A phenylalanine on a helix of the target, a GNAT family acetyltransferase, sits at the centre of the binding site, flanked by the N-terminal strand and an acidic strand near the C terminus. The binder is a 63-residue minibinder with three strands and two helices.

Target sequence: MKVSLKSEVLSDSHFKVIENFSCSKEQEVEDFLKKDAYNYSIRNMAITRLFFDEHQNLIGYFTVFNDHVEVCRSKRESANLIAPKGERNFPAIRLHYLGVDDKYQKQGYGEEILFHLFAHCYEISRMTGCTLITVQALRSSVGFYKKNAFIVWKNEAKAYLDMFFLIKDLEVEDESEQVLEPVIALSQ

Starting binder sequence: MSEEEEEEEILEEIFSDNVVRRILNPRTNLLAAIRYDPETGEETIEVYDLTDKVVREYRRRRR

Computed backbone of the complex, before any changes:
Amino acid sequence: MKVSLKSEVLSDSHFKVIENFSCSKEQEVEDFLKKDAYNYSIRNMAITRLFFDEHQNLIGYFTVFNDHVEVCRSKRESANLIAPKGERNFPAIRLHYLGVDDKYQKQGYGEEILFHLFAHCYEISRMTGCTLITVQALRSSVGFYKKNAFIVWKNEAKAYLDMFFLIKDLEVEDESEQVLEPVIALSQ
Amino acid sequence: MSEEEEEEEILEEIFSDNVVRRILNPRTNLLAAIRYDPETGEETIEVYDLTDKVVREYRRRRR
């Protein structure tokens, strides 16, 4: 099965379309897009990318920023996460939020949006050091991330579980003769 | 369209000449095909939810 979404980086041209976004089961996800995402974007604190269907309906979004995380030895060993010189801290891209509008839930869009994120993170990992994608998953969302190969690495009896995905677990095949640079790629 | 015809059509799409990168998550059988349109200079991402059978054939055909 193929799903095709178009993405746009959040800008002030999107203010009307995001007003109608709803995520009733996770109010924090709805509120961030409506109230905070633009302010974070213009300050380069976090970047939000919106996803639209063929009819220009806003399907969902994700928000990311650069981070680094400490991973304990037992989780490094179980995930085969190897670092030079015994490093315990790993460069990461933090998935701050991923949301699908209530009208479009349970149709596979969350998995598609997440896979768009994987593709973007792979490109970024070719430009800078990045080994992990991380998320603080709400308990209601843990099953979704586990289904998509995220691993719990810290469980502190909070409302959230810390999870990561290893970018190296993606199988990537390039058809280009050129290295991605200097070809303009995700920056477009 | 038969199952075999659908599977071959999917493989033809993901191996088409305008695909510059393929990204497979083997844990989920999701594949992203990154396509480049030389007339517009745009890259697009299409995500395929593959069966185990199609993933095996993809792996066999890739170089």

In the starting design, binder strand 1 pairs with the target's acidic stretch from Glu171 to Glu175, and strand 3 pairs with the target's N terminus. The central phenylalanine, target Phe115, meets binder Asn25, Leu30, Ala32 and Val47. All structures and effects described here come from computational prediction, and none is measured. Each mutant is made from the running best binder and compared with it.

## Mutant 1: R21Y/R22S

R21Y/R22S is predicted to bind far more weakly than the starting design. On binder strand 1, Arg21 originally forms salt bridges with target Glu123 and Asp174, and Arg22 with target Glu173 and Glu175. The mutant cannot be placed reliably, so its contacts are unknown. Losing both positive charges beside so acidic a surface is a plausible cause.

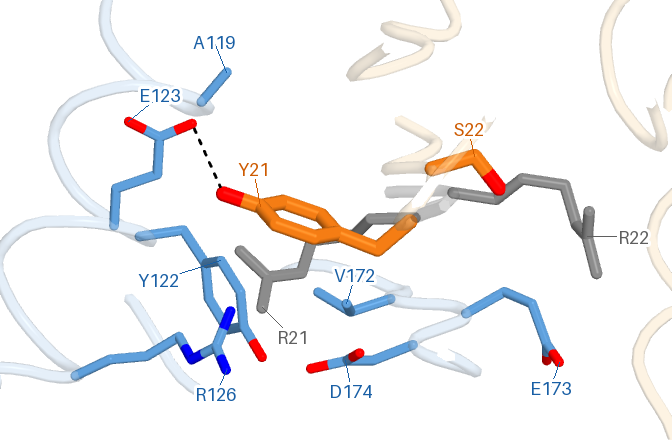
R21Y/R22S near target Tyr122, Glu123, Glu173 and Asp174, with old side chains in gray, new ones in orange and target residues in blue. Here and below, any dashes link polar atoms that lie close in one sampled model; the text goes by what most predictions agree on, which may be fewer bonds.

## Mutant 2: N25F

The calculation disfavors N25F. Binder Asn25, at the end of strand 1, rests against target Phe115, and its replacement leaves no dependable model of the complex. Although two aromatic rings can stack, there may be too little room here for a second.

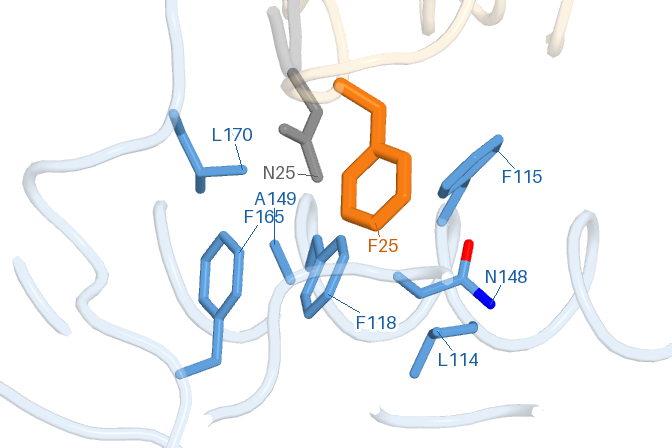
N25F with target Phe115, Phe118, Asn148 and Phe165.

## Mutant 3: R22Y

R22Y leaves predicted binding about the same and is not kept. Binder Tyr22 retains the backbone hydrogen bond to target Glu173 and lies against target Glu173 and Glu175, where arginine made salt bridges. This packing, with a new salt bridge from binder Arg62 to target Glu173, may offset the lost charge.

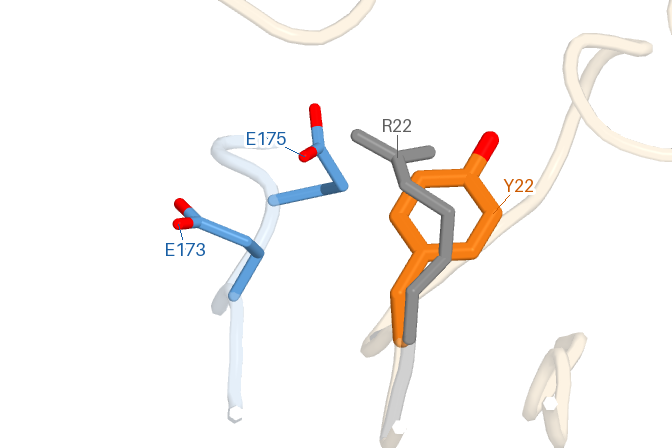
R22Y beside target Glu173 and Glu175.

## Mutant 4: R21M

R21M is predicted to bind more tightly and becomes the running best. Binder Met21 gives up the arginine's salt bridges but still contacts target Tyr122, Val172 and Asp174, which suggests that nonpolar packing matters more here than charge. Binder Val20 also gains a backbone hydrogen bond to target Ser176, and binder Arg62 a salt bridge to target Glu173.

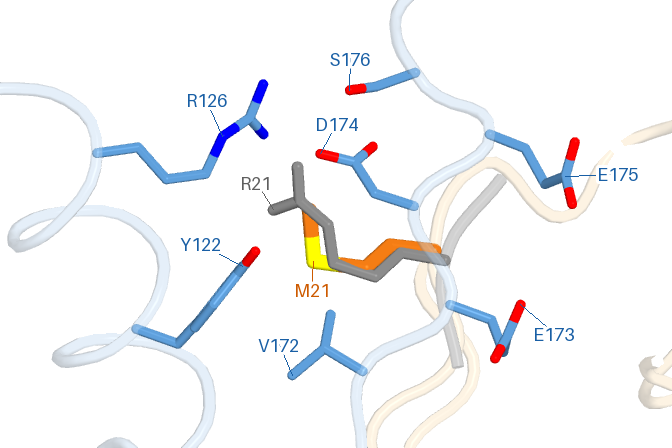
R21M with target Tyr122, Val172 and Asp174.

## Mutant 5: A32Y/E43N

A32Y/E43N is disfavored by the calculation. On binder strand 2, Tyr32 touches target Phe115 as alanine did, while on strand 3, Asn43 removes a negative charge near target Glu123. Binder Glu42 gains a salt bridge to target Lys6, but contacts with target Lys2 and Glu111 are lost. The bulky ring may displace the binder's sheet, although neither mutation is tested alone.

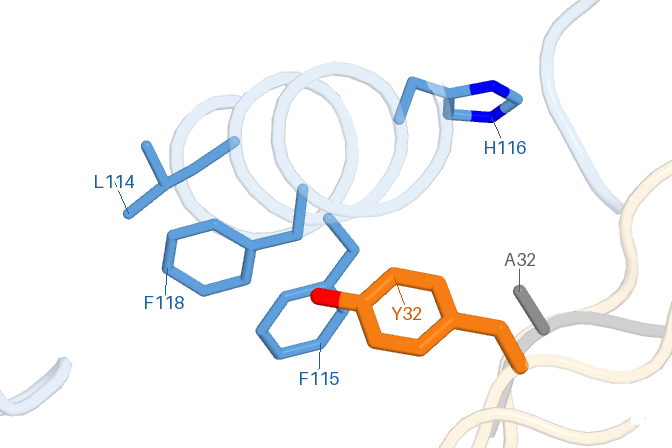
A32Y with target Leu114, Phe115, His116 and Phe118.

## Mutant 6: R27K

The calculation favors R27K, which joins R21M in the running best. This binder loop residue sits against target Ala149 both before and after, and it stays positively charged. The contacts do not explain the gain.

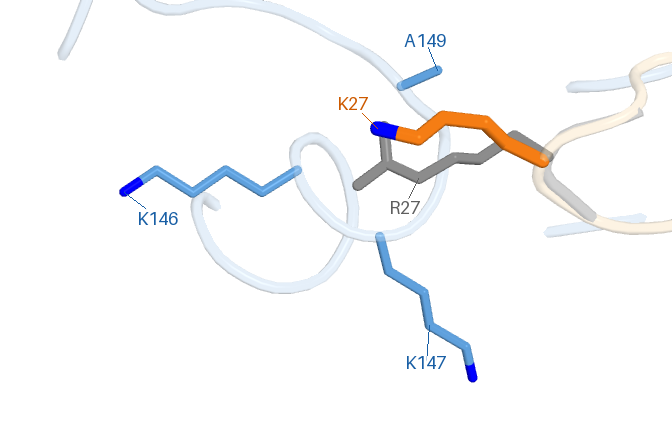
R27K near target Lys146, Lys147 and Ala149.

## Mutant 7: E43L

With E43L, the binder is predicted to bind more weakly. Neither glutamate nor leucine at this strand 3 position holds a lasting contact with the target, so the interface offers no direct explanation.

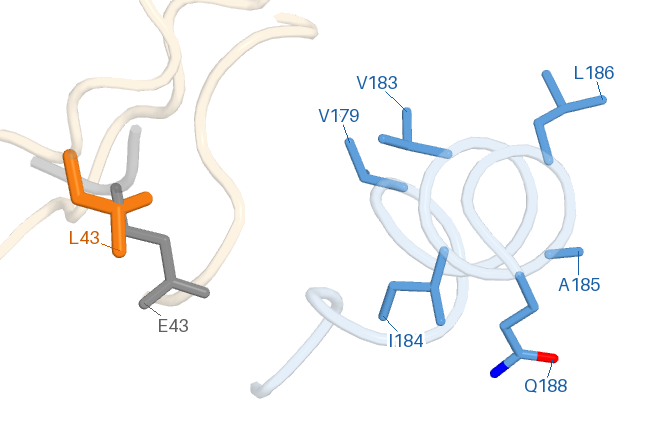
E43L with target Val183, Ile184 and Leu186.

## Mutant 8: R22H/I34Q

R22H/I34Q is disfavored by the calculation. Binder His22 keeps the backbone bond to target Glu173 but loses the packing there and the salt bridge to target Glu175. On binder strand 2, Gln34 loses isoleucine's glancing contact with target Glu123. Binder Asn25 also trades target Phe115 for a hydrogen bond to target Asn148. Histidine may replace arginine less fully than tyrosine does, but either mutation could be responsible.

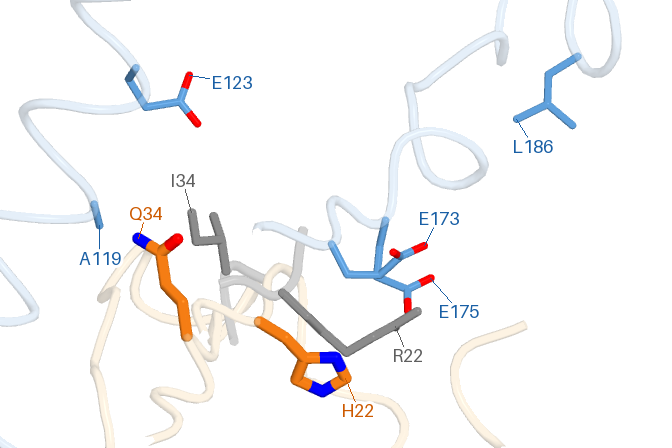
R22H/I34Q with target Ala119, Glu123, Glu173 and Glu175.

## Mutant 9: M21L

M21L is predicted to bind more weakly. Binder Leu21 still meets target Tyr122, Val172 and Asp174, but no longer reaches target Glu123. Hydrophobicity alone seems insufficient, and the longer, unbranched methionine may better span the gap between the target's helix and strand.

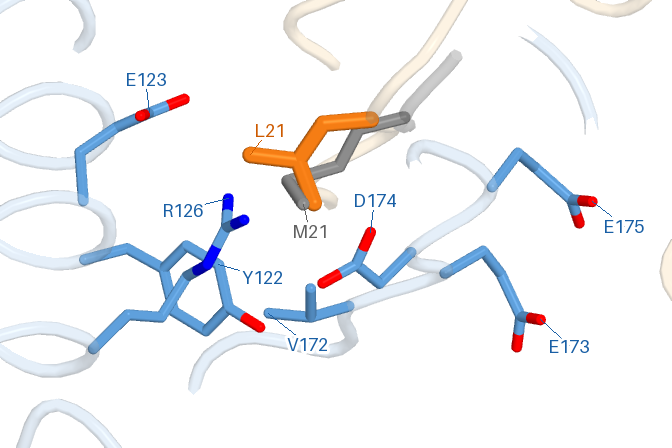
M21L with target Tyr122, Glu123, Val172 and Asp174.

## Mutant 10: E13R

The calculation is essentially indifferent to E13R, and the running best stands. Reversing this charge on binder helix 1 exchanges a salt bridge with target Lys2 for packing against target Met1. Binder Tyr48 and Asp49 also lose their hold on those two target residues, which suggests that the very tip of the target chain contributes little.

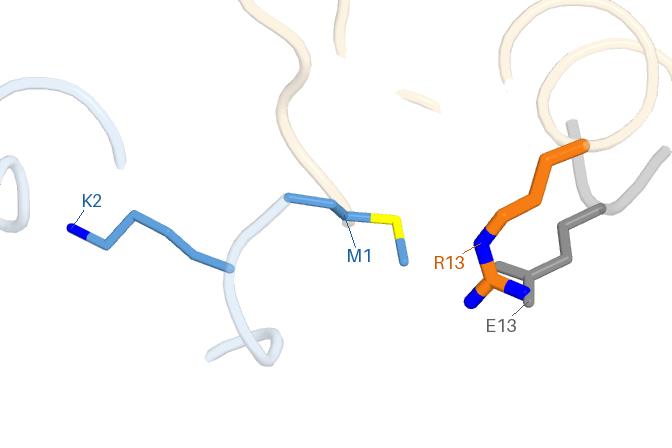
E13R beside target Met1 and Lys2.

## Mutant 11: E43F/V47Y

E43F/V47Y is strongly disfavored by the calculation. In the running best, binder Glu43 has no stable partner, whereas binder Val47 pairs with the backbone of target Val3 and nestles against target Glu112, Phe115 and His116. No trustworthy arrangement emerges for the mutant. Tyrosine may be too large to fit against that helix, though a hydrophobic residue at binder position 43 is also unfavorable in E43L.

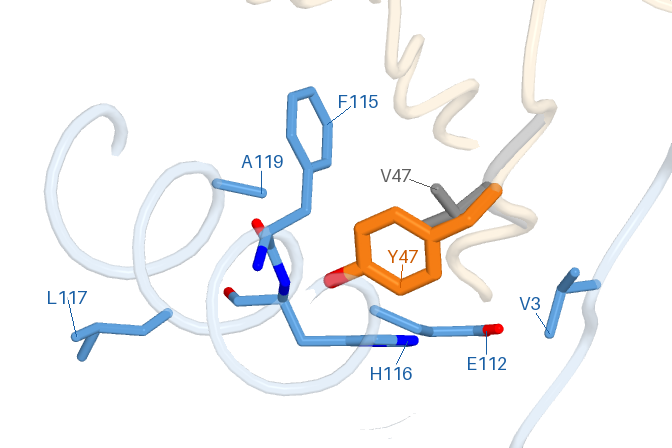
V47Y laid onto the earlier design's pose, with target Val3, Glu112, Phe115 and His116.

## Mutant 12: V47A/R59Y

V47A/R59Y is predicted to bind far more weakly. Binder Ala47 keeps the backbone bond to target Val3 but loses valine's contacts with target Glu112, Phe115 and His116, and binder Ile23 also parts from target Phe115. On binder helix 2, Tyr59 replaces a salt bridge to target Glu171 with a hydrogen bond and packing. In this background, alanine may leave an unfilled space, although the lost charge could also contribute.

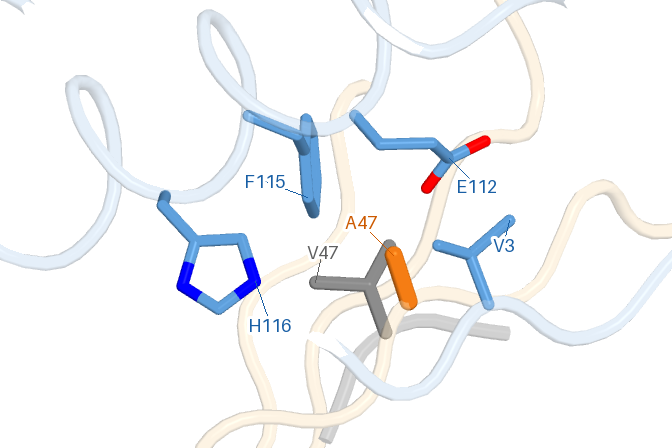
V47A with target Val3, Glu112, Phe115 and His116.

## Mutant 13: E13Q/V47P

The calculation disfavors E13Q/V47P. Binder Gln13 touches target Met1 in place of the salt bridge to target Lys2. Binder Pro47 retains only the contact with target Phe115, from which binder Ile23 and Asn25 withdraw. Proline has no amide hydrogen and fits strands poorly, which probably explains the lost backbone bond to target Val3 and may account for the outcome.

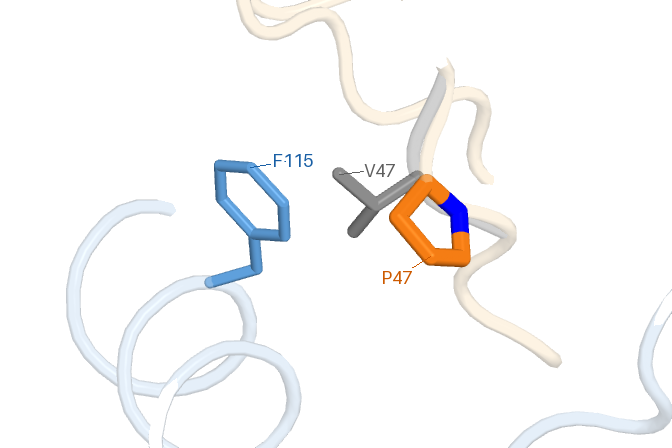
V47P with target Phe115, the old binder laid onto the new pose.

## Mutant 14: L24F/E46T

L24F/E46T is predicted to bind more tightly, and both mutations are carried forward. Binder Phe24 keeps leucine's backbone bond and packing with target Glu171. Binder Thr46 still touches target Lys2, without the salt bridge or the contact with target Ser4. Elsewhere, binder Ile23 reaches target Phe118 and binder Lys27 forms a salt bridge with target Asp169, while contacts with target Met1 and Glu111 lapse. The gain may reflect a small shift of the whole binder and cannot be assigned to either mutation.

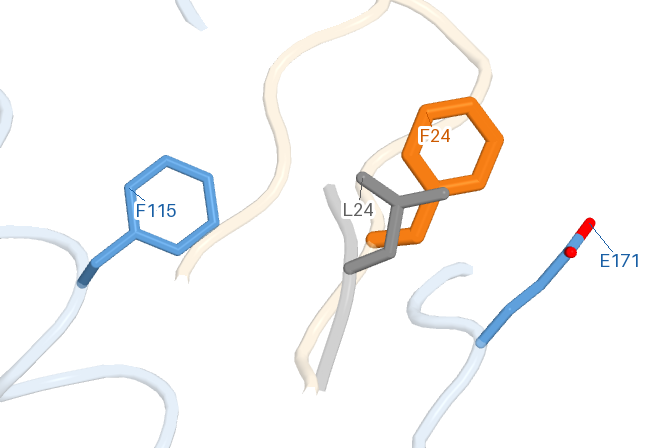
L24F with target Phe115 and Glu171.

## Mutant 15: I23V

I23V makes no appreciable difference to predicted binding and is not adopted here. The shorter side chain on binder strand 1 loses target Phe118 but keeps target Phe115, Ala119, Leu170 and Val172, while binder Asn25 gains a hydrogen bond to the backbone of target Asn148. This hydrophobic patch appears to accept either branched residue.

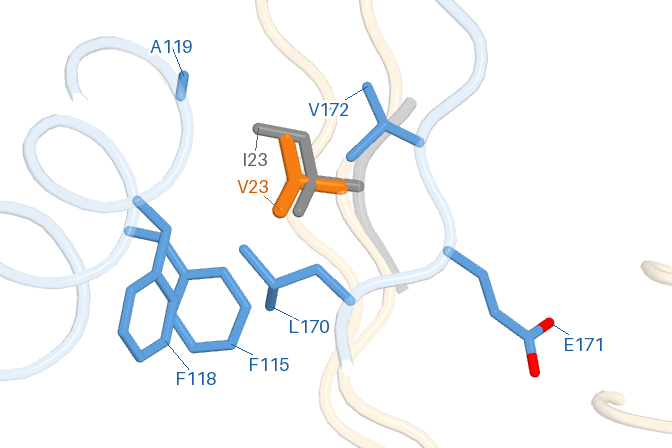
I23V with target Phe115, Phe118, Ala119, Leu170 and Val172.

## Mutant 16: I23V/A32G/V47A/R59Y

I23V/A32G/V47A/R59Y is favored by the calculation and becomes the running best. Binder Val23 again loses target Phe118, and binder Gly32 only grazes target Phe115. Binder Ala47 leaves that ring but stays against target Glu112, adding a hydrogen bond through its backbone. Binder Tyr59 again exchanges the salt bridge to target Glu171 for a hydrogen bond and packing.

Elsewhere, binder Glu43 gains a backbone bond to target Ser7, binder Thr44 meets target Leu5, and binder Arg22 forms a salt bridge with target Glu173, while the bridge from binder Glu13 to target Lys2 disappears. Since V47A/R59Y is strongly disfavored in mutant 12, its effect seems to depend on its surroundings, which now also include L24F/E46T. Several smaller side chains together may let the sheet settle differently and pair farther along the target's N-terminal strand.

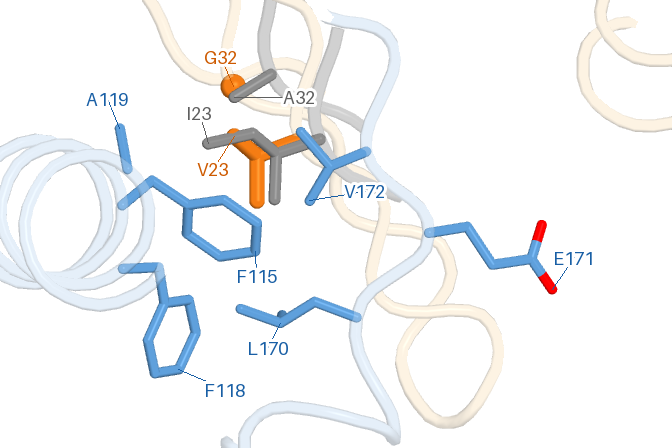
I23V/A32G with target Phe115, Phe118, Ala119 and Leu170.

## Mutant 17: V54A

Predicted binding is about unchanged by V54A, which is not kept. Neither valine nor alanine at this position on binder helix 2 makes a persistent contact with the target, consistent with the neutral result.

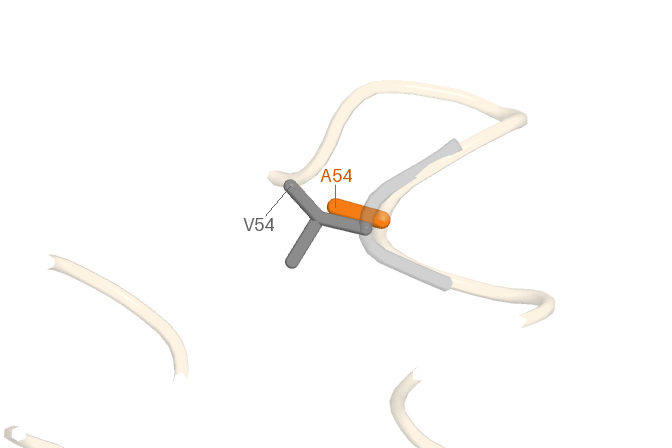
V54A, with no target residue close enough to be drawn.

## Mutant 18: S16A/M21R/F24L/L30K

S16A/M21R/F24L/L30K is predicted to bind more weakly. Binder loop position 16 still has no lasting target contact, and binder Leu24 holds target Glu171 as phenylalanine did. Binder Arg21 regains salt bridges to target Glu123 and Asp174 but loses packing with target Ala119 and Tyr122. On binder strand 2, Lys30 keeps leucine's contacts and adds a salt bridge to target Glu111 and a hydrogen bond to target Asn148. The backbone bond to target Ser7 is lost. The added polar contacts apparently fail to repay these losses, in line with R21M, though no single mutation can be blamed.

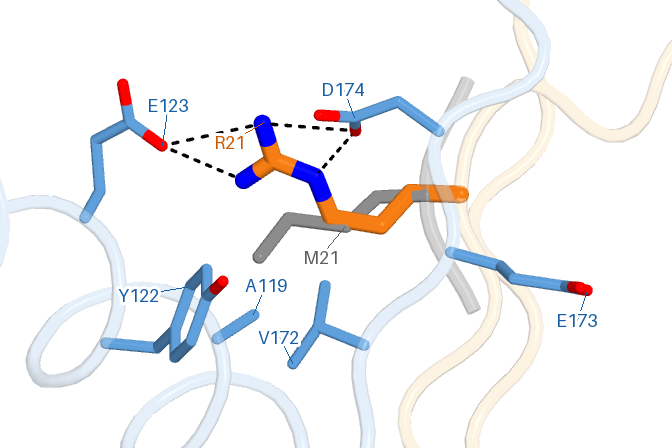
M21R with target Ala119, Tyr122, Glu123 and Asp174.

## The final design and what the target favors

The best design overall is mutant 16, which carries R21M/I23V/L24F/R27K/A32G/E46T/V47A/R59Y and is predicted to bind far more tightly than the start.

Final binder sequence: MSEEEEEEEILEEIFSDNVVMRVFNPKTNLLGAIRYDPETGEETITAYDLTDKVVREYYRRRR

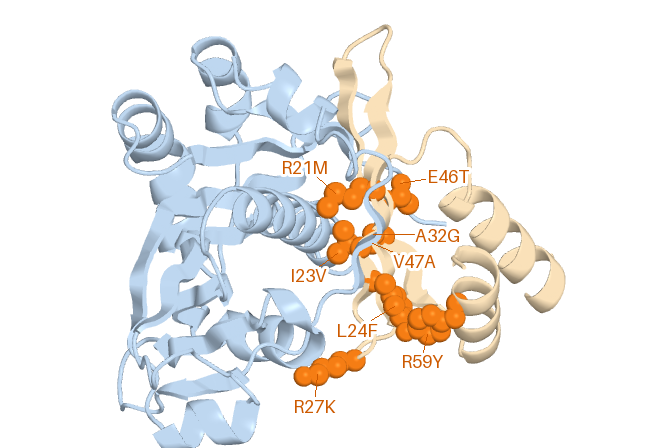
The whole final complex, with the target in pale blue, the binder in pale orange and side chains that differ from the start as orange spheres.

The predictions favor a binder that pairs its backbone with both target strands and covers the helix between them. Binder positions 20, 22 and 24 pair with target Glu175, Glu173 and Glu171, and binder positions 43 and 45 with target Ser7 and Leu5. Over the target surface formed by Phe115, Ala119, Tyr122 and Val172, the preference is for methionine at binder position 21 and valine or isoleucine at 23, with binder Leu30 and Ile45 completing the nonpolar cover. Around the edge, binder Arg22, Lys27 and Arg62 complement the target's acidic residues, and tyrosine is tolerated at binder position 22.

Small residues at binder positions 32 and 47 are favored as part of the final combination, so they should not be assumed to help singly. The calculation argues against designs with aromatic residues at binder positions 25, 32 or 47 around target Phe115, proline at 47, leucine at 21 or 43, or the joint replacement R21Y/R22S, although several of these are seen only alongside other mutations. At binder position 21, it prefers flexible nonpolar packing to additional salt bridges.